# Fitting a nanobody to a mixed polar and hydrophobic surface

The site on this target, an osmotic signal transduction-like protein from Thermus, poses a problem of mixed chemistry. Its strands expose valine, leucine and isoleucine side chains, while the neighboring loops carry aspartates, glutamines and a lysine. A binder has to cover nonpolar surface without stripping water from polar groups that it cannot partner.

Target sequence: MEERMWIAEEKVSGARLEEICRMAGYTTSVDQDGDLVVHGDALKTLVVVNREKSVIHFACVFSFEPWVPEQDRLLFVNRVNDTTHVLRFSMKVQLPDILVVDYDLPFQGGVLESQIRFVLRLFHQGLPLLIALHGGAGLLR

Starting nanobody: QVQLVESGGGLVQVGGSLRLSCVVSGSRLYIYATGWYRQAPGKRREMVADIVFYQLIRYAGSVKGRFTISRDNAKKTSYLQMNNVKPEDTGVYYCRLLDDDDYWGQGTQVTVSS

Predicted starting complex, target first:
């Protein structure tokens, strides 16, 4: 029986998250802004503790190929959101050629390490497959 | 409140180099993007280079290979290194910071002379 590790709300930190990621087998780094970066085989995930909103923010970005019309970008975003659980796909209004994939994991009242590891698997193992399934390889750089 | 101050503009000869700086002050949670845009007389403002999220770096096709965007977080400064400049690089260069809000500097003039 695998032991569950509960993290009290006040003990959620970048250092704790880095430890969890490393123990799960990921390589990590800290960027110049102090944000945790988790390195997978196919992509990098930014992991930020937002205490104001009591969430752990996981994010990854892609750039659309320049020949992809805006309509096709929007249709792709809608298609992946229509068929995907947990992960959110969006295009920021101010950055219309960038695909953002993110998830905010609430930690108000505490959070399980297993929840954090699950989100990491969705990004690093699930996301490349999801993108390929919906024809993203021809749309994303 | 976030403020952006550009510097480093001026007159540069064709084929020359110039480095623009943008000092960022004020409070922010984290930065979605930082970038440089330019506007020539009678033209629309266009993206020159930006750094999106975790250092996804992008360049306009017209400057790729000649310009380099970078950031020094300790100095809270964004840089645009302009090499091998051309007459079409003439314009007002603006730095941009996107967090929850969209901030722009007042601009710095770059004039490329032959």
């Amino acid at each position: 029986m695998e032991e569950r590790m509960w993290i009290a709300e006040e003990k959620v930190s970048g250092a704790r998250l880095e430890e969890i990621c490393r123990m799960a087998g990921y390589t990590t780094s800290v960027d110049q802004d102090g944000d945790l970066v988790v390195h997978g085989d196919a992509l990098k995930t930014l992991v930020v503790v937002n205490r104001e909103k009591s969430v752990i923010h996981f994010a990854c970005v892609f750039s659309f190929e320049p020949w992809v019309p805006e309509q096709d970008r929007l249709l792709f975003v809608n298609r992946v959101n229509d068929t995907t659980h947990v992960l959110r796909f969006s295009m920021k209004v101010q950055l219309p050629d960038i695909l953002v994939v993110d998830y905010d994991l609430p930690f108000q009242g505490g959070v399980l390490e297993s929840q954090i590891r699950f989100v990491l698997r969705l990004f690093h193992q699930g996301l490349p497959l999801l993108i390929a399934l919906h024809g993203g390889a021809g749309l994303l750089r | 409140q976030v403020q952006l101050v550009e510097s480093g503009g001026g007159l540069v000869q064709v084929g020359g180099s110039l480095r623009l700086s943008c000092v960022v002050s004020g409070s922010r949670l984290y930065i979605y993007a930082t970038g440089w845009y330019r506007q020539a007389p009678g033209k629309r403002r266009e993206m020159v280079a930006d750094i999106v999220f975790y250092q996804l770096i992008r360049y306009a096709g017209s400057v790729k290979g000649r310009f380099t965007i970078s950031r020094d977080n300790a100095k809270k400064t964004s840089y645009l290194q302009m090499n091998n400049v051309k007459p079409e690089d003439t314009g007002v260069y603006y730095c941009r910071l996107l967090d929850d809000d969209d901030y722009w500097g007042q601009g710095t003039q770059v004039t490329v002379s032959s």

Numbering runs sequentially along each chain, without an antibody scheme. All structures and outcomes here are computed, with each predicted complex scored at its interface, and none is measured. Each round modifies the reference, meaning the best design so far.

## The aromatic residues of CDR1 and CDR2

Round 1 combines R28I and F53H. The binder's Arg28, in CDR1, grazes target Asp33, while its Phe53, in CDR2, rests against target Val61 and Val100. Predicted affinity is lower, and the starting design remains the reference. The variant cannot be placed reliably, so there are no new contacts to read. Histidine may be too polar for those valines, but either replacement could be responsible.

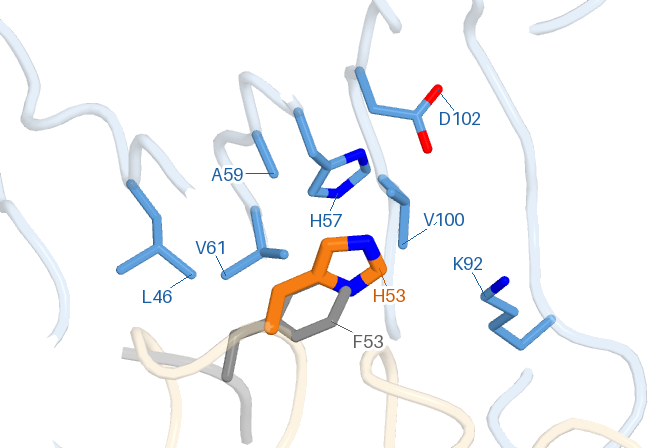
F53H near target Leu46, Val61 and Val100, with the old side chain gray, the new one orange and target residues blue. Here and below, any dashes link polar atoms that lie close in one sampled model; only those that persist from model to model count as bonds in the text.

Round 2 makes Y32F, removing the hydroxyl from a CDR1 ring that lies against target Lys92. Predicted affinity is much higher, and this becomes the reference. Phe32 keeps Lys92 and adds target Val61, Leu95, Ile98 and Val100. Binder Val52 also reaches Val61, and binder Gln55 hydrogen-bonds to that valine's backbone. Without a hydroxyl to desolvate, the ring probably settles more easily into the hydrophobic patch.

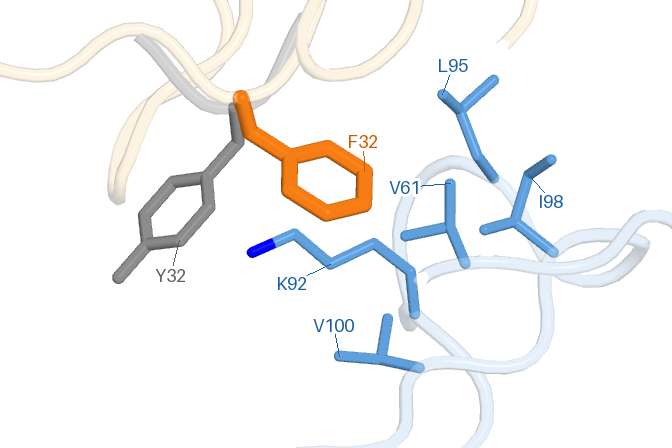
Y32F among target Val61, Lys92, Leu95, Ile98 and Val100.

## Around the target's Lys92 to Asp97 loop

Round 3 tries L98I in CDR3, where the leucine touches target Lys92, Gln94 and Leu95. Predicted affinity is essentially unchanged, so the reference stands. Isoleucine retains Gln94 and Leu95 but loses Lys92, suggesting that this contact matters little.

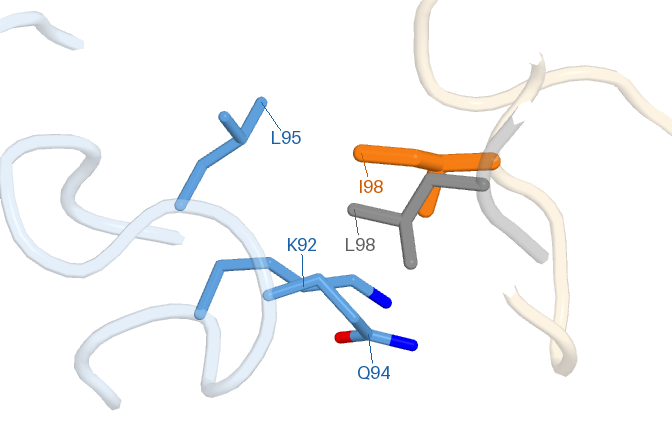
L98I beside target Lys92, Gln94 and Leu95.

In round 4, R58A truncates a CDR2 arginine that forms a salt bridge with target Asp97, hydrogen-bonds to Ser63 and leans on the target's Ile98. The replacement is expected to hurt badly and is dropped. No dependable binding geometry emerges, plausibly because alanine offers neither the charge nor the reach for those interactions.

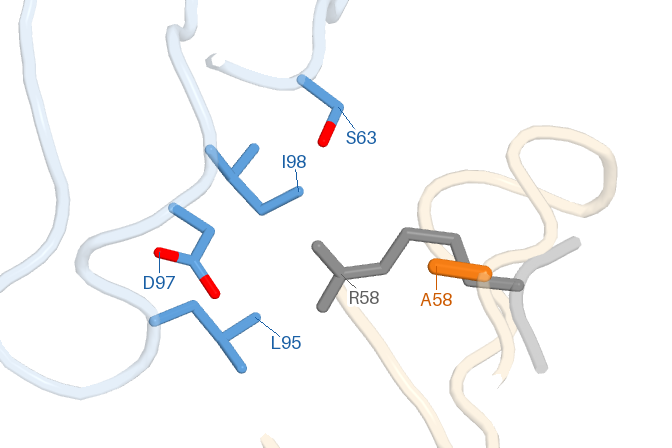
R58A with target Ser63, Asp97 and Ile98.

Round 5 puts a ring, through L98F, where the binder's leucine meets target Lys92, Gln94 and Leu95. The variant is far inferior by the score, and leucine stays. Its placement is uncertain, but since isoleucine is tolerated, the ring may simply be too bulky against this loop.

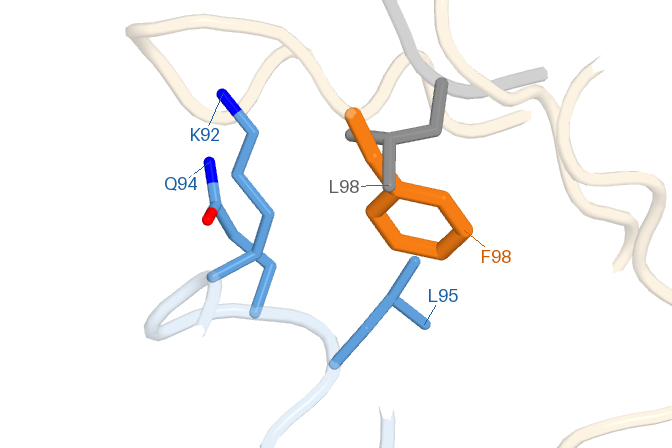
L98F facing target Lys92, Gln94 and Leu95.

## CDR2 along the target strands

Round 6 introduces L56A, shortening a CDR2 side chain that covers target Val61 and Phe62. Predicted affinity is much lower, and the reference is retained. The complex has no trustworthy arrangement to inspect, though a methyl group presumably leaves too much of this strand uncovered.

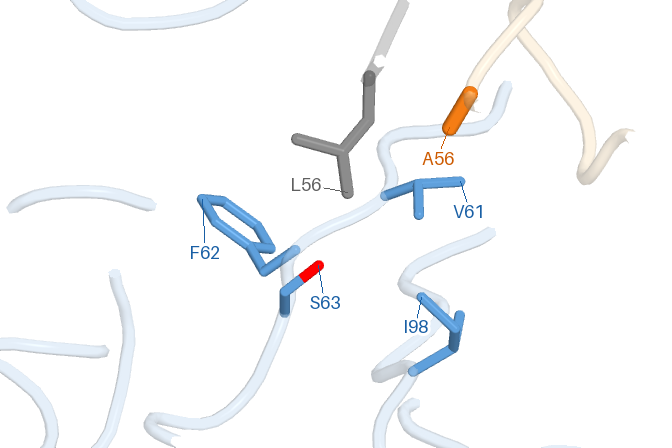
L56A near target Val61, Phe62, Ser63 and Ile98.

Round 7 pairs F53L with L98I. In the reference, binder Phe53 contacts target Leu46, Ala59 and Val61, and binder Leu98 contacts target Lys92, Gln94 and Leu95. The pair is expected to help, and both are carried forward.

Leu53 keeps the ring's partners and adds target Cys60, while the binder's Ile98 again gives up Lys92. Binder Phe32 loses Leu95, and Gln55 loses its bond to the target backbone. Because L98I alone is neutral, the gain probably comes from F53L, whose smaller aliphatic side chain may fit the strands better.

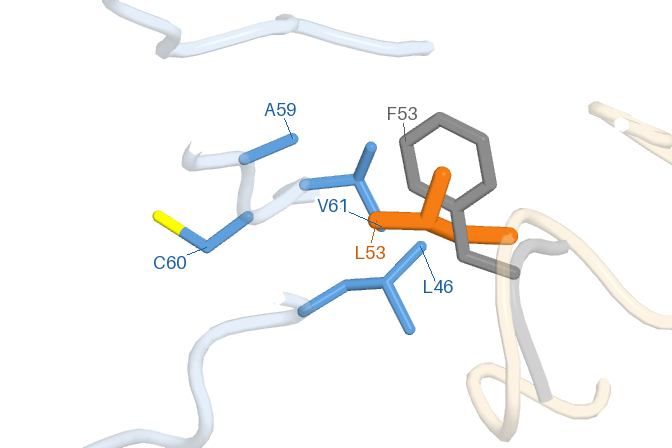
F53L against target Leu46, Ala59, Cys60 and Val61.

Round 8 brings Y54S to a CDR2 tyrosine that rests on target Val37. The design is superior by the score and becomes the reference. Ser54 touches target Asp31 and hydrogen-bonds to it. Binder Gln55 now contacts Val61 and bonds to the backbone of both Ala59 and Val61, although Leu53 loses Cys60. A small hydrogen-bond donor seems to suit this acidic edge and may let CDR2 approach more closely.

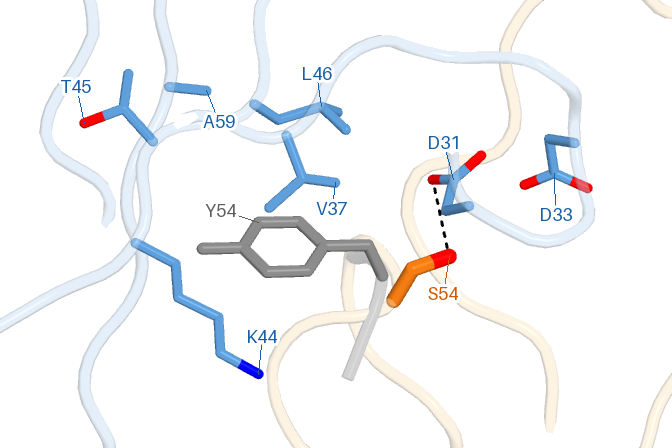
Y54S with target Asp31, Asp33, Val37 and Lys44.

Round 9 makes two CDR2 replacements, D50L and Q55R. Asp50 only brushes target Leu95, whereas Gln55 holds the backbone of target Ala59 and Val61. Predicted affinity is far lower, and neither is kept. Binder Leu50 and Phe32 both engage Leu95, but Arg55 loses the backbone bonds and merely skims target Lys44. The Ser54 bond to Asp31 disappears, as does the Arg58 contact with target Ile98. Repulsion between Arg55 and Lys44 is plausible, although D50L may share the blame.

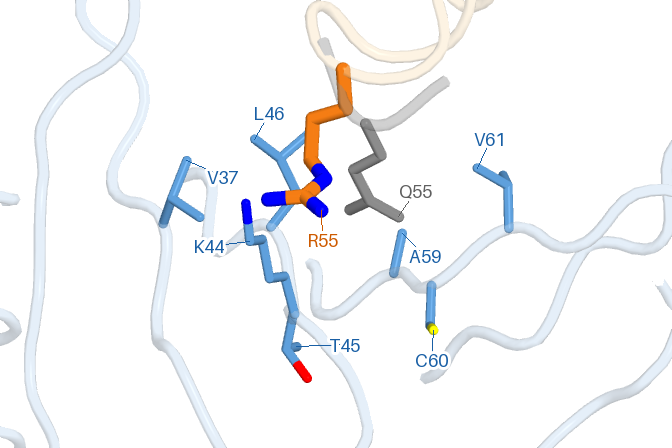
Q55R near target Lys44, Ala59 and Val61.

Round 10 changes the same backbone-binding glutamine with Q55Y and adds A33M in CDR1, where alanine scarcely reaches target Leu95. The result is about level by the score, leaving the reference in place. Met33 settles against Leu95, and Tyr55 contacts target Lys44 and Val61 and bonds to their backbone. Binder Leu53 gains Ala59 and Cys60, and Arg58 bonds to Ser63. These added contacts do not explain the lack of a gain.

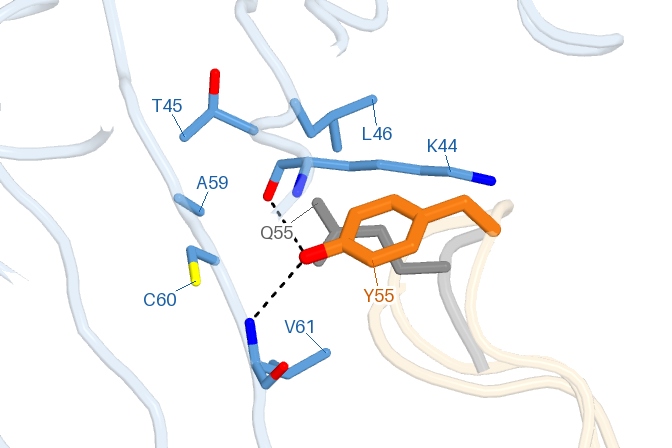
Q55Y beside target Lys44, Ala59, Cys60 and Val61.

In round 11, L56M puts a more flexible chain where leucine lies over target Val61 and Phe62. Predicted affinity hardly moves, and Leu56 remains. Methionine keeps both partners and reaches target Ser63. Binder Leu53 adds Ala59 and Cys60, and Ser54 bonds to target Asp33, but Gln55 loses its hold on the strand. The gains and losses may cancel.

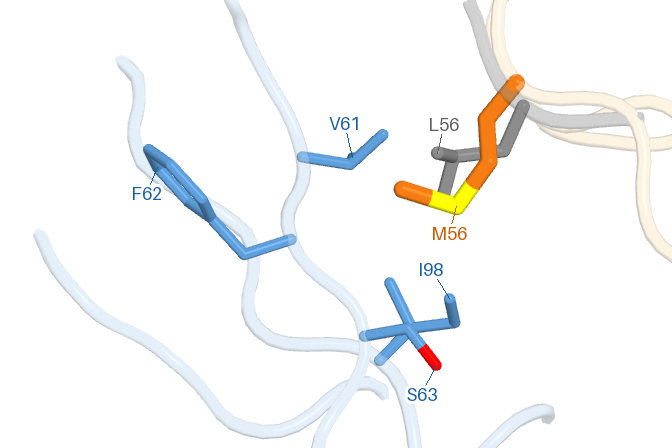
L56M over target Val61, Phe62 and Ser63.

Round 12 tests Q55I, removing the amide of the glutamine that touches target Val61 and bonds to the backbone there and at Ala59. Predicted affinity is higher, and Ile55 enters the reference. Those hydrogen bonds are gone, but isoleucine contacts target Val37, Lys44, Cys60 and Val61, and binder Arg58 regains its bond to Ser63. Burying this nonpolar surface, perhaps including the lysine's methylenes, appears to outweigh the lost bonds.

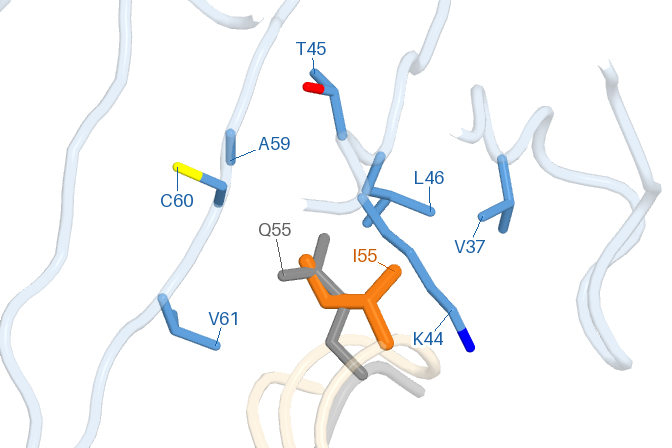
Q55I among target Val37, Lys44, Cys60 and Val61.

## The target's Val61 and Ile98 patch and its rim

Round 13 reverses a charge with R58E, at the arginine that engages target Ser63, Asp97 and Ile98. This is expected to hurt severely, and it is discarded. Glu58 finds a salt bridge with target Arg141 but loses the original partners, and the backbone hydrogen bond from binder Asp100 to target Gln94 also goes. Together with R58A, this suggests that the pairing with Asp97 and its neighbors is hard to replace.

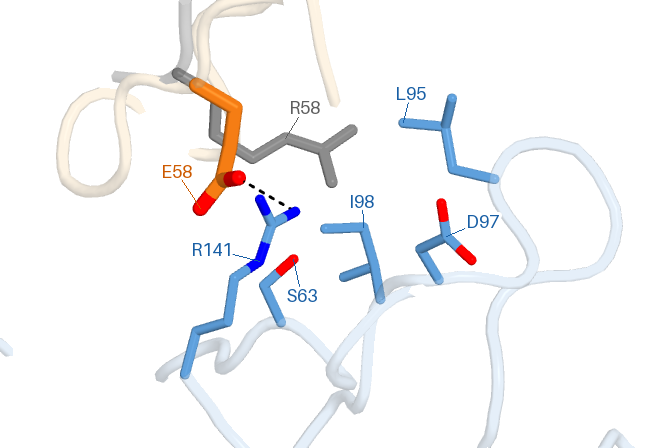
R58E with target Ser63, Asp97, Ile98 and Arg141.

Round 14 combines L56F with D100E in CDR3. Binder Leu56 now touches only target Val61, and Asp100 bonds through its backbone to target Gln94. The pair is inferior by the score and is not adopted. Phe56 spreads over target Val61, Phe62, Ser63 and Ile98, and binder Ile55 gains Leu46. However, Phe32 loses target Val61 and Ile98, Arg58 loses Ser63, and Glu100 hardly meets Gln94. Either crowding by the ring or the lost CDR3 bond could account for this.

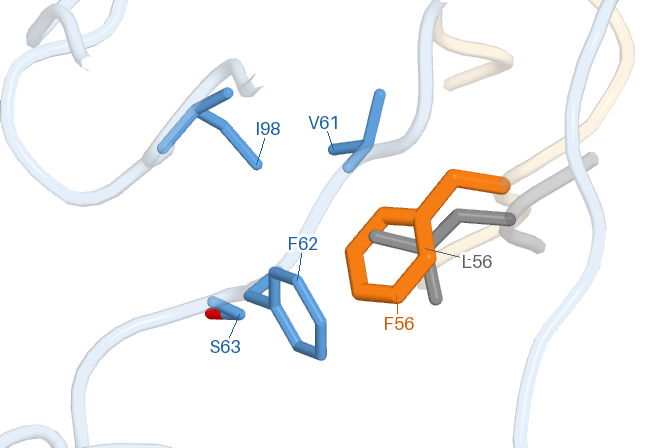
L56F beside target Val61, Phe62, Ser63 and Ile98.

Round 15 installs two tyrosines, F32Y and L53Y. Binder Phe32 sits among target Val61, Lys92, Leu95, Ile98 and Val100, and Leu53 touches target Leu46 and Val61. Predicted affinity comes out lower, so the reference holds. Tyr53 adds target Ala59 and a hydrogen bond to His57, and Ile55 reaches Leu46, but Tyr32 loses Val61 and Ile98. Round 2 makes the hydroxyl at position 32 the likely liability, while the separate effect of L53Y is unknown.

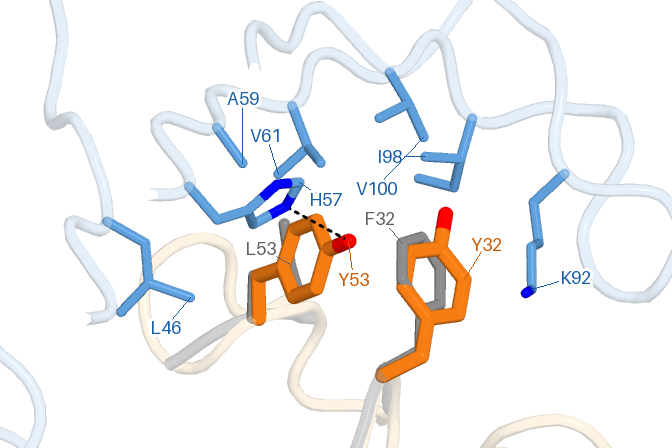
F32Y and L53Y with target Leu46, His57, Val61, Lys92 and Ile98.

Round 16 makes L56F alone, at the leucine resting on target Val61. The replacement is expected to hurt, and leucine is retained. Phe56 contacts target Val61, Ser63 and Ile98, and Ile55 gains Leu46. Once again, Phe32 loses target Val61 and Ile98, and Arg58 loses Ser63. D100E is therefore unnecessary for the setback, and the ring probably competes with its neighbors for the same surface.

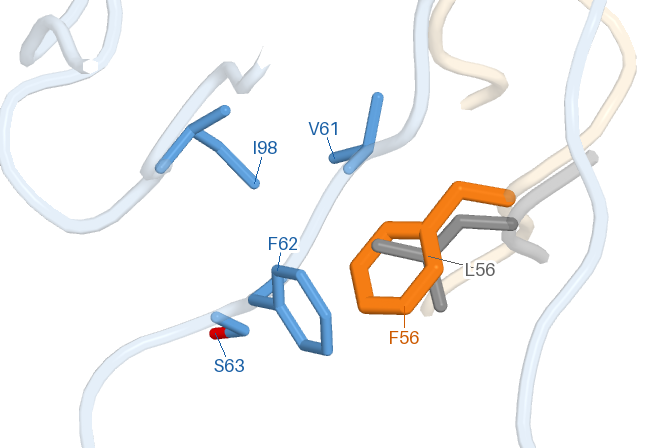
L56F alone, near target Val61, Ser63 and Ile98.

## The whole interface

The best design overall is the one from round 12, carrying Y32F, F53L, Y54S, Q55I and L98I. Its predicted affinity is far higher than the starting design's, and its interface is modelled with confidence.

Final nanobody: QVQLVESGGGLVQVGGSLRLSCVVSGSRLYIFATGWYRQAPGKRREMVADIVLSILIRYAGSVKGRFTISRDNAKKTSYLQMNNVKPEDTGVYYCRLIDDDDYWGQGTQVTVSS

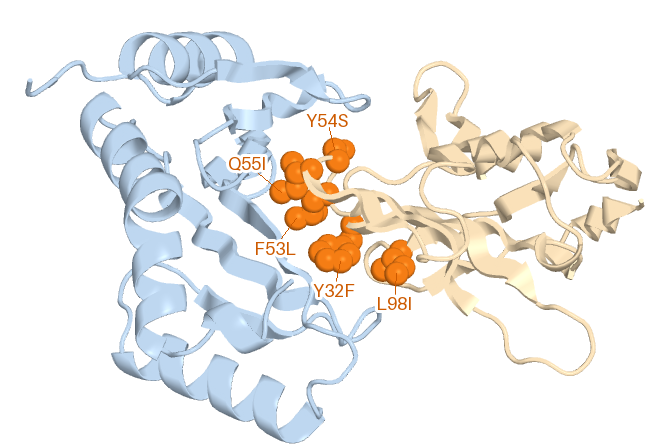
The final complex, with the target pale blue, the binder pale orange and the side chains that differ from the start as orange spheres.

The predictions favor a closely fitted hydrophobic center. Binder position 32 prefers phenylalanine to tyrosine on the patch around target Val61, Ile98 and Val100. Beside it, medium-sized aliphatic residues cover the strands: leucine at 53, isoleucine at 55, and leucine or methionine at 56. Either leucine or isoleucine serves at binder position 98.

At the rim, they favor arginine at 58 for target Asp97 and Ser63, and a small donor, serine, at 54 for target Asp31. Binder Arg71 and Asn73 engage the target's Gln32 and Asp33 loop, and binder Arg96 bonds to the Gln94 backbone, although no round tests these three.

The changes to avoid, by these predictions, are removing or reversing the charge at 58, trimming 56 to alanine, and placing phenylalanine at 56 or 98. A positive charge at 55, next to target Lys44, is also suspect. A larger side chain is not expected to help when its new contacts come at its neighbors' expense.